The binder covered a patch of aromatic side chains, bordered by hydrophobic loop residues and an acidic helix, on the Activator of Hsp90 ATPase homologue 1/2-like C-terminal domain-containing protein from Jiangellaceae. All structures and effects on binding were computed, not measured.

Target: MVESSTPDATTAVVSVVVDADPDDVFPMFTEPRGLAGWFWPASFAAIYEVDPRAGGRFTFRTAGLAAGHNVSIRGLFGEVRRPRLITYIWAWDGDSAPASRVTVRLSPSDEGGTSVVVTHSHNPTEEQRDDHLKAWHESLSRLADHLAIG

Starting 94-residue minibinder: SEAIRRLAARNQRRYEAFQAEELAKFRREFERKLNRLQAELKRQGDREGLAPDDPLYGKIPFPDIFRIQMQVNRGTQAKLDAFRAELDGEVARA

Co-folded model of the target and the binder:
Amino acid sequence: MVESSTPDATTAVVSVVVDADPDDVFPMFTEPRGLAGWFWPASFAAIYEVDPRAGGRFTFRTAGLAAGHNVSIRGLFGEVRRPRLITYIWAWDGDSAPASRVTVRLSPSDEGGTSVVVTHSHNPTEEQRDDHLKAWHESLSRLADHLAIG
Amino acid sequence: SEAIRRLAARNQRRYEAFQAEELAKFRREFERKLNRLQAELKRQGDREGLAPDDPLYGKIPFPDIFRIQMQVNRGTQAKLDAFRAELDGEVARA
Repeated sequence: MVESSTPDATTAVVSVVVDADPDDVFPMFTEPRGLAGWFWPASFAAIYEVDPRAGGRFTFRTAGLAAGHNVSIRGLFGEVRRPRLITYIWAWDGDSAPASRVTVRLSPSDEGGTSVVVTHSHNPTEEQRDDHLKAWHESLSRLADHLAIG
Repeated sequence: SEAIRRLAARNQRRYEAFQAEELAKFRREFERKLNRLQAELKRQGDREGLAPDDPLYGKIPFPDIFRIQMQVNRGTQAKLDAFRAELDGEVARA
């Protein structure tokens, strides 16, 4: 079950327990093939590019729509500590909006599997915070389903 | 059993066909909504004196594009989930 909260005006927290070990969950965030299985809906035809190391770049972009209608998120990894921690500086590519921050923390769950906690902080508006909360809730639901099948 | 496996395989093909149709509808609805918003932004740019060749003329901010895409996708996903549940029920009752 995915859980969501907004501890303050700029921060969304979303969590789920998934049926896989942290070493199996970590590649879901650090490999394009892993991300493609869950991160955005299949209808987005997304392309994921990641260099998962401190200071490495990432780009997540939608594809398959008319020119000018696709969007991209771009940024830098802060910390990448396999298999437990990933941090990101997160921004819309080509938008003047300030960057936000994402922290993904994986830990073994007392009930078996892995607790996945995503904290998306420094959102520039409550509207963007709420949009991210909802998107992460849906993404983590897809992650849990994806890993339960395999 | 063999009969259950054949039903499940048939239902997977039915799901994939339905999915293709619904994704086509998703793309059309999403593009229609964006085209409407872009037209409004162009009218706003005209009122503010923005030249048509300005990079900002009719430009929709990426967060707004993404929000609309997610909104339309939620409707599409609800239909796909409902159909998957219906098909899974057929297999369970077999």

Each variant was made from the template, meaning the best binder up to that point, and compared with it.

## Variant 1: F66N

With F66N in place, the binder was predicted to bind far worse. Phe66, on its second helix, had nestled among target Trp40, Phe44, Val71 and Trp92. The variant had no reliable pose, probably because a small polar amide could not fill that greasy site.

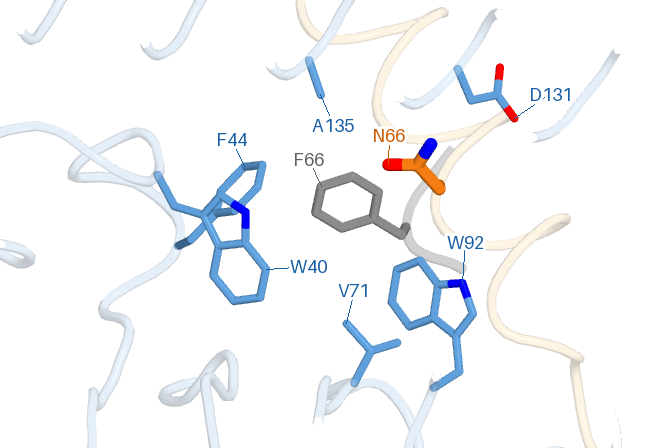
F66N on the template's pose, old side chain gray and new orange, with target residues including Trp40, Phe44 and Trp92 in blue. In every panel, a dashed line is a polar contact in that particular model; some don't hold up in repeat predictions, and the text doesn't count them.

## Variant 2: M70E

Under M70E, the modelled interface became far weaker. Binder Met70, a turn further along, had rested against target Phe44 and Ala135. Glutamate left the docking uncertain, and would presumably put a charge on nonpolar surface near the target's acidic Glu138.

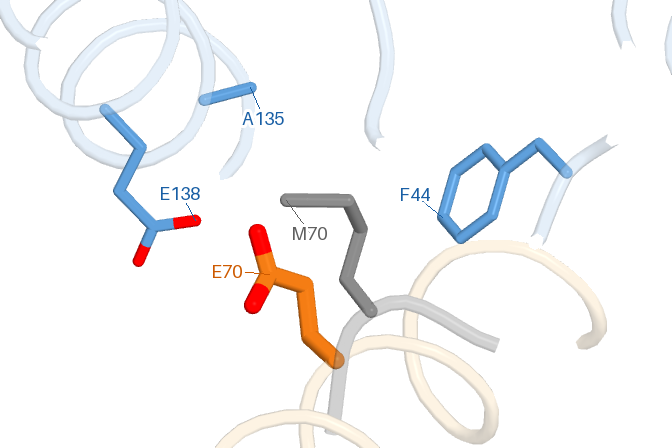
M70E on the template's pose, with target Phe44, Ala135 and Glu138.

## Variant 3: R67Y

The R67Y variant's predicted grip was far looser. Arg67, on the binder's second helix, had formed salt bridges with target Glu127 and Asp131. Neutral tyrosine cannot pair with those charges, which may be why no dependable complex emerged.

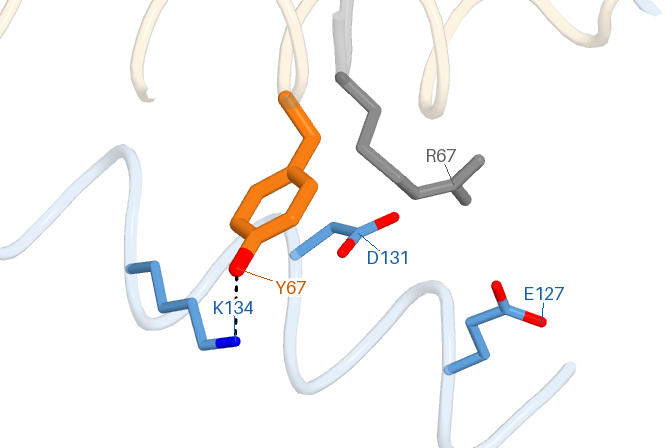
R67Y beside target Glu127, Asp131 and Lys134.

## Variant 4: I65E/F66L

With I65E/F66L, computed binding was much worse, and the binder's placement was unclear. Its Ile65 had leaned on target Val71, next to Phe66 in the aromatic patch. Either the new charge or the lost ring could have been responsible.

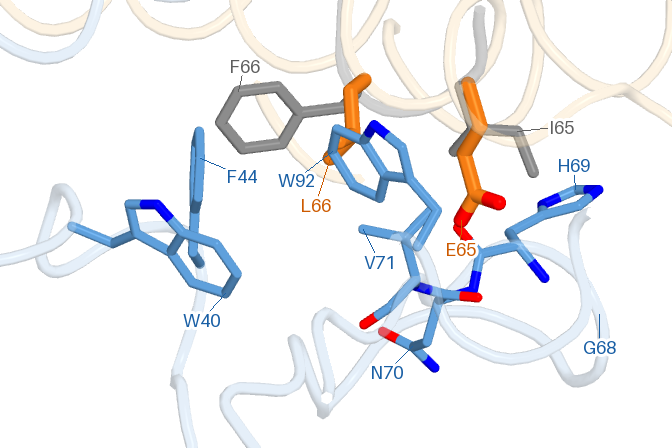
I65E/F66L on the template's pose, near target Trp40, Phe44, Val71 and Trp92.

## Variant 5: P61K/F62Y

Under P61K/F62Y, the predicted interface weakened greatly. Binder Pro61, in a loop, had only grazed target Asp95, while Phe62 lay against target Val71, Trp92 and Asp93. No trustworthy pose remained, and a floppier loop or a poorly accommodated hydroxyl were both possible causes.

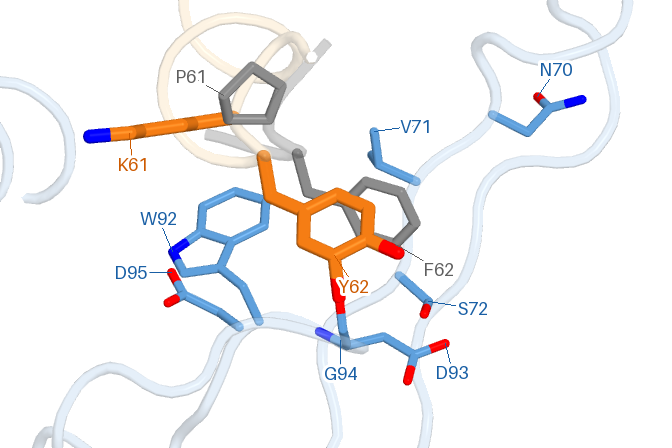
P61K/F62Y near target Val71, Trp92, Asp93 and Asp95.

## Variant 6: P63Q

The P63Q variant's modelled grip was looser. Pro63, near the start of the binder's second helix, had touched target Trp92 and Gln128. Glutamine gave no settled arrangement, suggesting that the compact, rigid ring suited this spot better.

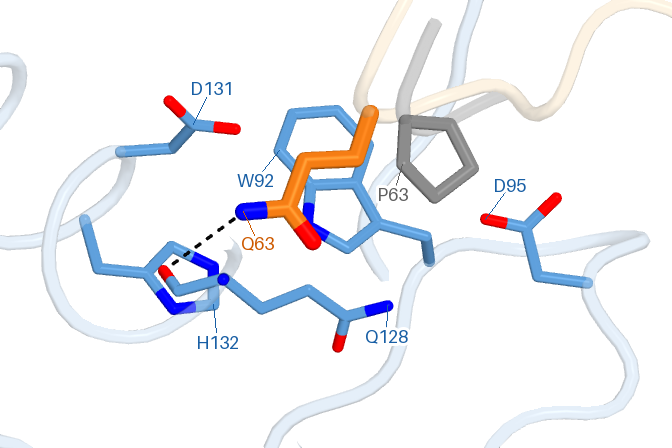
P63Q near target Trp92 and Gln128.

## Variant 7: L23Q/M70V

With L23Q/M70V, the binder was expected to bind far worse. Its first-helix Leu23 had met target Ser43, and its Met70 had reached target Phe44 and Ala135. Valine is shorter than methionine and less comfortable in helices, but paired edits and an uncertain pose left the cause open.

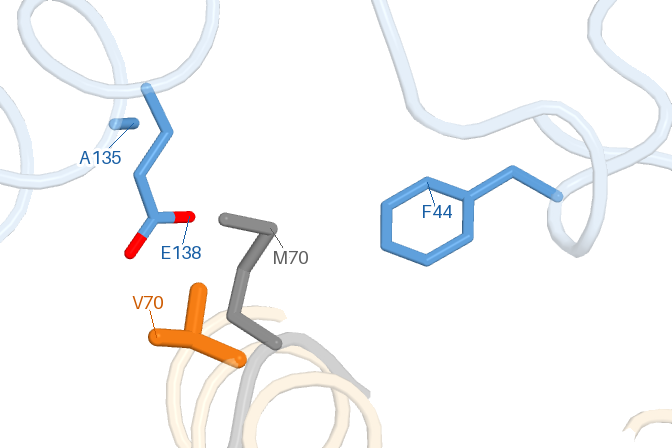
M70V on the template's pose, with target Phe44, Ala135 and Glu138.

## Variant 8: F26L/R67K

Under F26L/R67K, the computed interface became weaker, with no clear docking. Phe26, on the binder's first helix, had covered target Ser43 and Phe44. Leucine offers less surface, and lysine keeps binder Arg67's charge without its forked hydrogen-bonding tip, so either edit could have mattered.

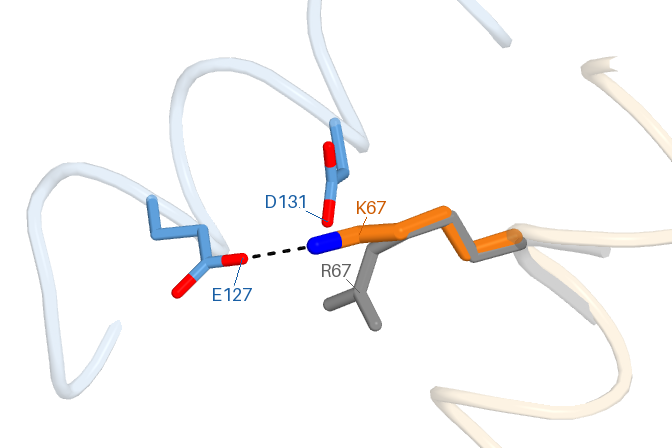
R67K beside target Glu127 and Asp131.

## Variant 9: D53P

The D53P variant's predicted hold was much looser, and its pose unreliable. Binder Asp53 sat in a loop without lasting target contact, so the contacts did not explain this. Proline may have distorted the connection between the helices.

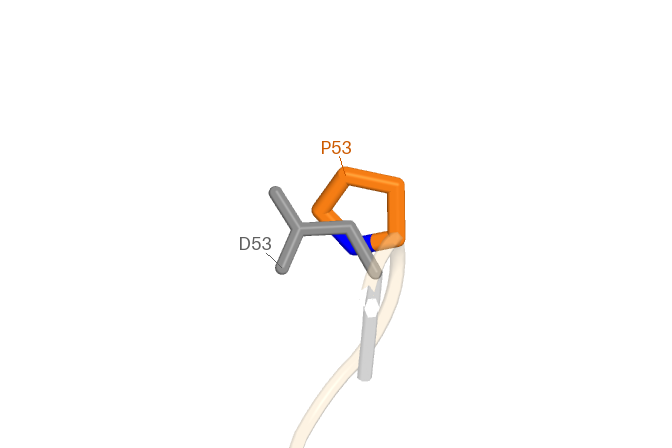
D53P on the template's pose, with no target residue near enough to draw.

## Variant 10: E31I/R74K

With E31I/R74K, modelled binding was far worse. Binder Glu31, on the first helix, had hydrogen-bonded to the target's Ala66 backbone and touched its His69, while second-helix Arg74 paired with target Glu138. Isoleucine's side chain cannot hydrogen-bond and lysine has less reach, but the variant could not be placed reliably, and neither edit was tried alone.

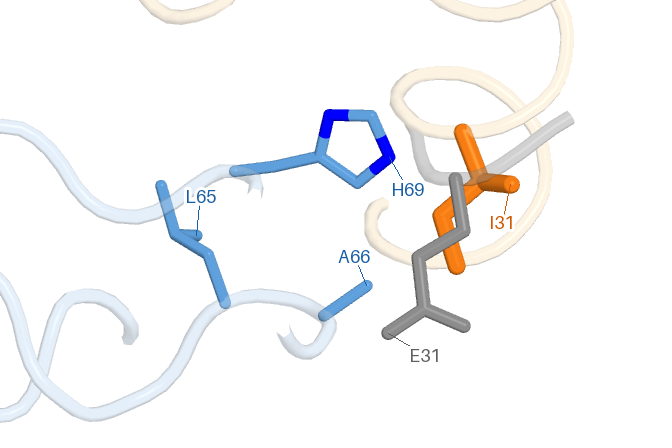
E31I beside target Leu65, Ala66 and His69.

## Variant 11: Q69G/N73I

Under Q69G/N73I, the predicted interface became weaker. Both second-helix residues had pressed against target Phe44, and Asn73 had also touched target Pro41 and hydrogen-bonded to Ser43. Gly69 merely brushed Phe44, and Ile73 kept only Pro41.

Elsewhere, binder Ile65 gained contact with target His69, but binder Glu31 and Met70 lost target Ala66 and Ala135, respectively. Thinner packing and lost hydrogen bonds probably outweighed the gain.

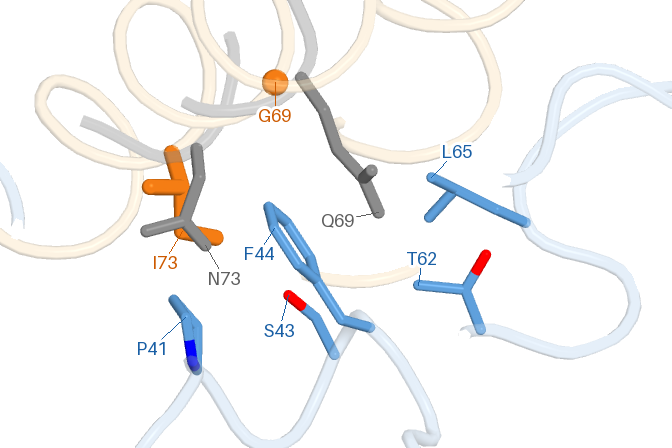
Q69G/N73I near target Pro41, Ser43 and Phe44.

## Variant 12: R67E

The R67E variant's computed grip was far looser, with no convincing pose. The edit put a negative charge where binder Arg67 had paired with target Glu127 and Asp131. Together with R67Y, it suggested that this position needed a positive charge.

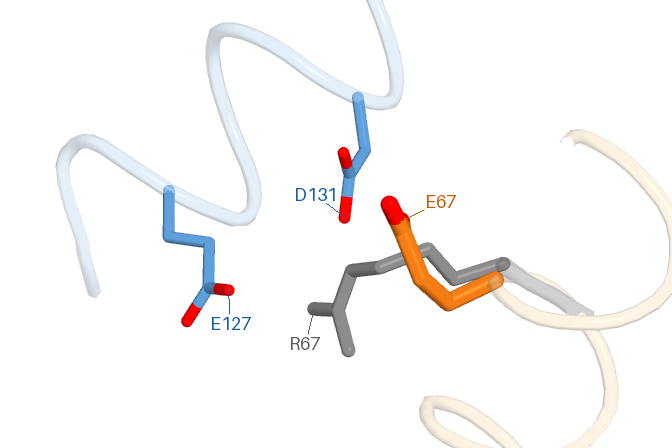
R67E on the template's pose, with target Glu127 and Asp131.

## Variant 13: R27E

With R27E, the binder was predicted to bind much worse. Its first-helix Arg27 had lain against target Leu65 without forming a salt bridge to the target. Glutamate's contacts could not be established, but its shorter chain or opposite charge may have been at fault.

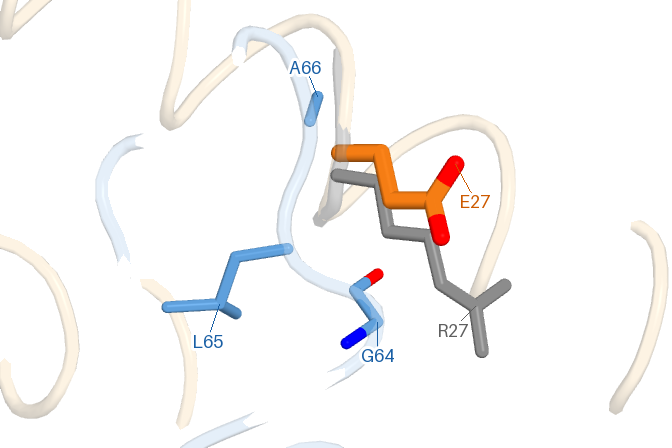
R27E near target Gly64, Leu65 and Ala66.

## Variant 14: F30L/K59R

Under F30L/K59R, the modelled interface became far stronger, and both edits entered the template. On the binder's first helix, Leu30 met target Leu65 just as Phe30 had. In its loop, Lys59 had skimmed target Gly94, whereas Arg59 had no steady partner.

The gains appeared elsewhere: binder Glu31 now touched target Leu65 and hydrogen-bonded to His69, which binder Ile65 also reached. The smaller leucine may have let the helices settle closer to this target loop, though neither edit was isolated.

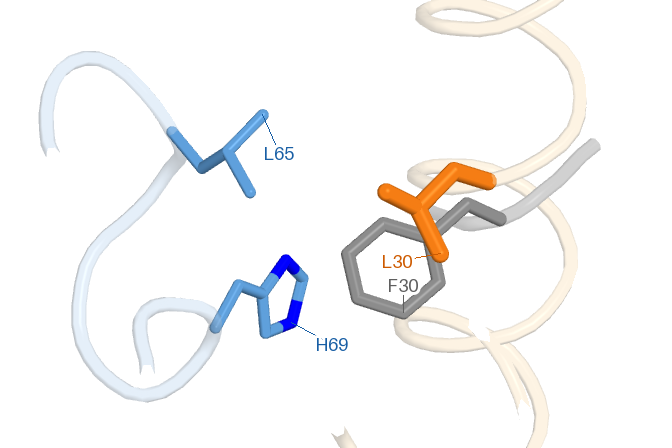
F30L beside target Leu65 and His69.

## Variant 15: F62A

The F62A variant's predicted grip was about as tight as before, and the edit was not kept. Binder Phe62 had spanned target Val71, Ser72, Trp92 and Asp93, while alanine reached only Trp92. Binder Phe66 also lost target Val71, but Arg59 gained a hydrogen bond to the target's Gly94 backbone, which perhaps compensated.

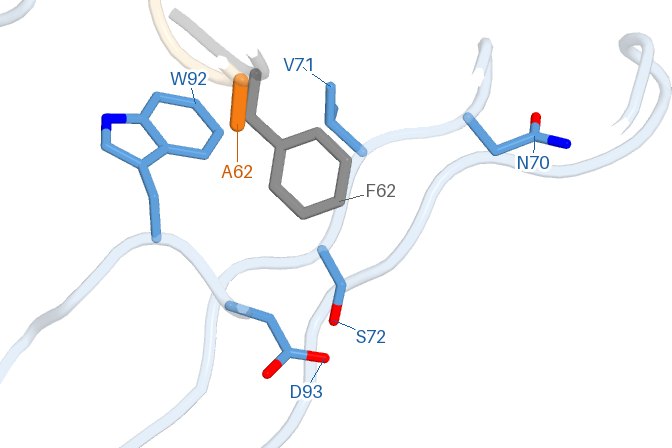
F62A near target Val71, Ser72, Trp92 and Asp93.

## Variant 16: L23F

With L23F, the binder was predicted to bind better, and this became the template. Its Leu23 had contacted only target Ser43, whereas Phe23 reached Ala42 too. The broader ring probably covered more of that target helix.

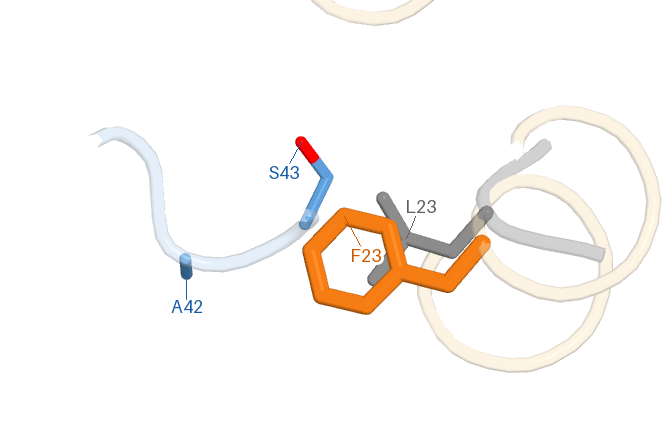
L23F beside target Ala42 and Ser43.

## Variant 17: F23K/F62Y

Under F23K/F62Y, the computed interface became far weaker, so the template stood. Binder Lys23 lost the ring's contacts with target Ala42 and Ser43, while Tyr62 kept target Val71, Trp92 and Asp93 but not Ser72. Binder Pro63, Arg67 and Arg74 gained some packing, but its Gln38 lost a hydrogen bond to target His69.

Losing Phe23 was a plausible cause, although F62Y also featured in variant 5 and could not be cleared.

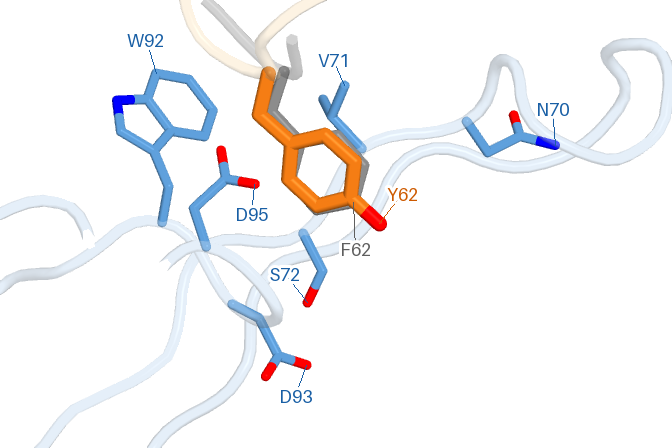
F62Y near target Val71, Ser72, Trp92 and Asp93.

## The design and its interface

The best design was variant 16, which carried L23F/F30L/K59R and was predicted to bind far better than the start, with a confidently modelled interface.

Final sequence: SEAIRRLAARNQRRYEAFQAEEFAKFRRELERKLNRLQAELKRQGDREGLAPDDPLYGRIPFPDIFRIQMQVNRGTQAKLDAFRAELDGEVARA

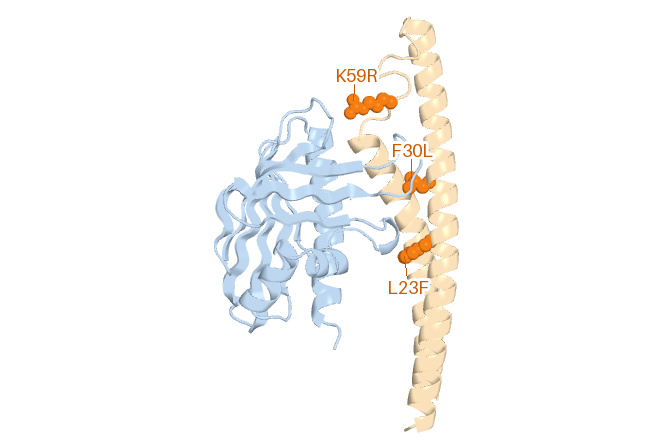
The final complex, target pale blue and binder pale orange, with the L23F/F30L/K59R side chains as orange spheres.

The predictions favored a hydrophobic center, with binder Phe66 in the target's aromatic patch and Met70 against target Phe44. Beside it, they favored binder Pro63 on target Trp92 and Arg67 facing target Glu127 and Asp131. On the binder's first helix, they preferred phenylalanine to leucine at 23 and arginine to glutamate at 27.

Evidence from paired edits was less specific, but supported binder Leu30 together with Arg59, a ring at 26, and the polar side chains of Glu31, Gln69, Asn73 and Arg74. Position 62 tolerated alanine. By these predictions, a binder should avoid polar or charged side chains at 66 and 70, loss of the positive charge at 67, and proline at loop position 53.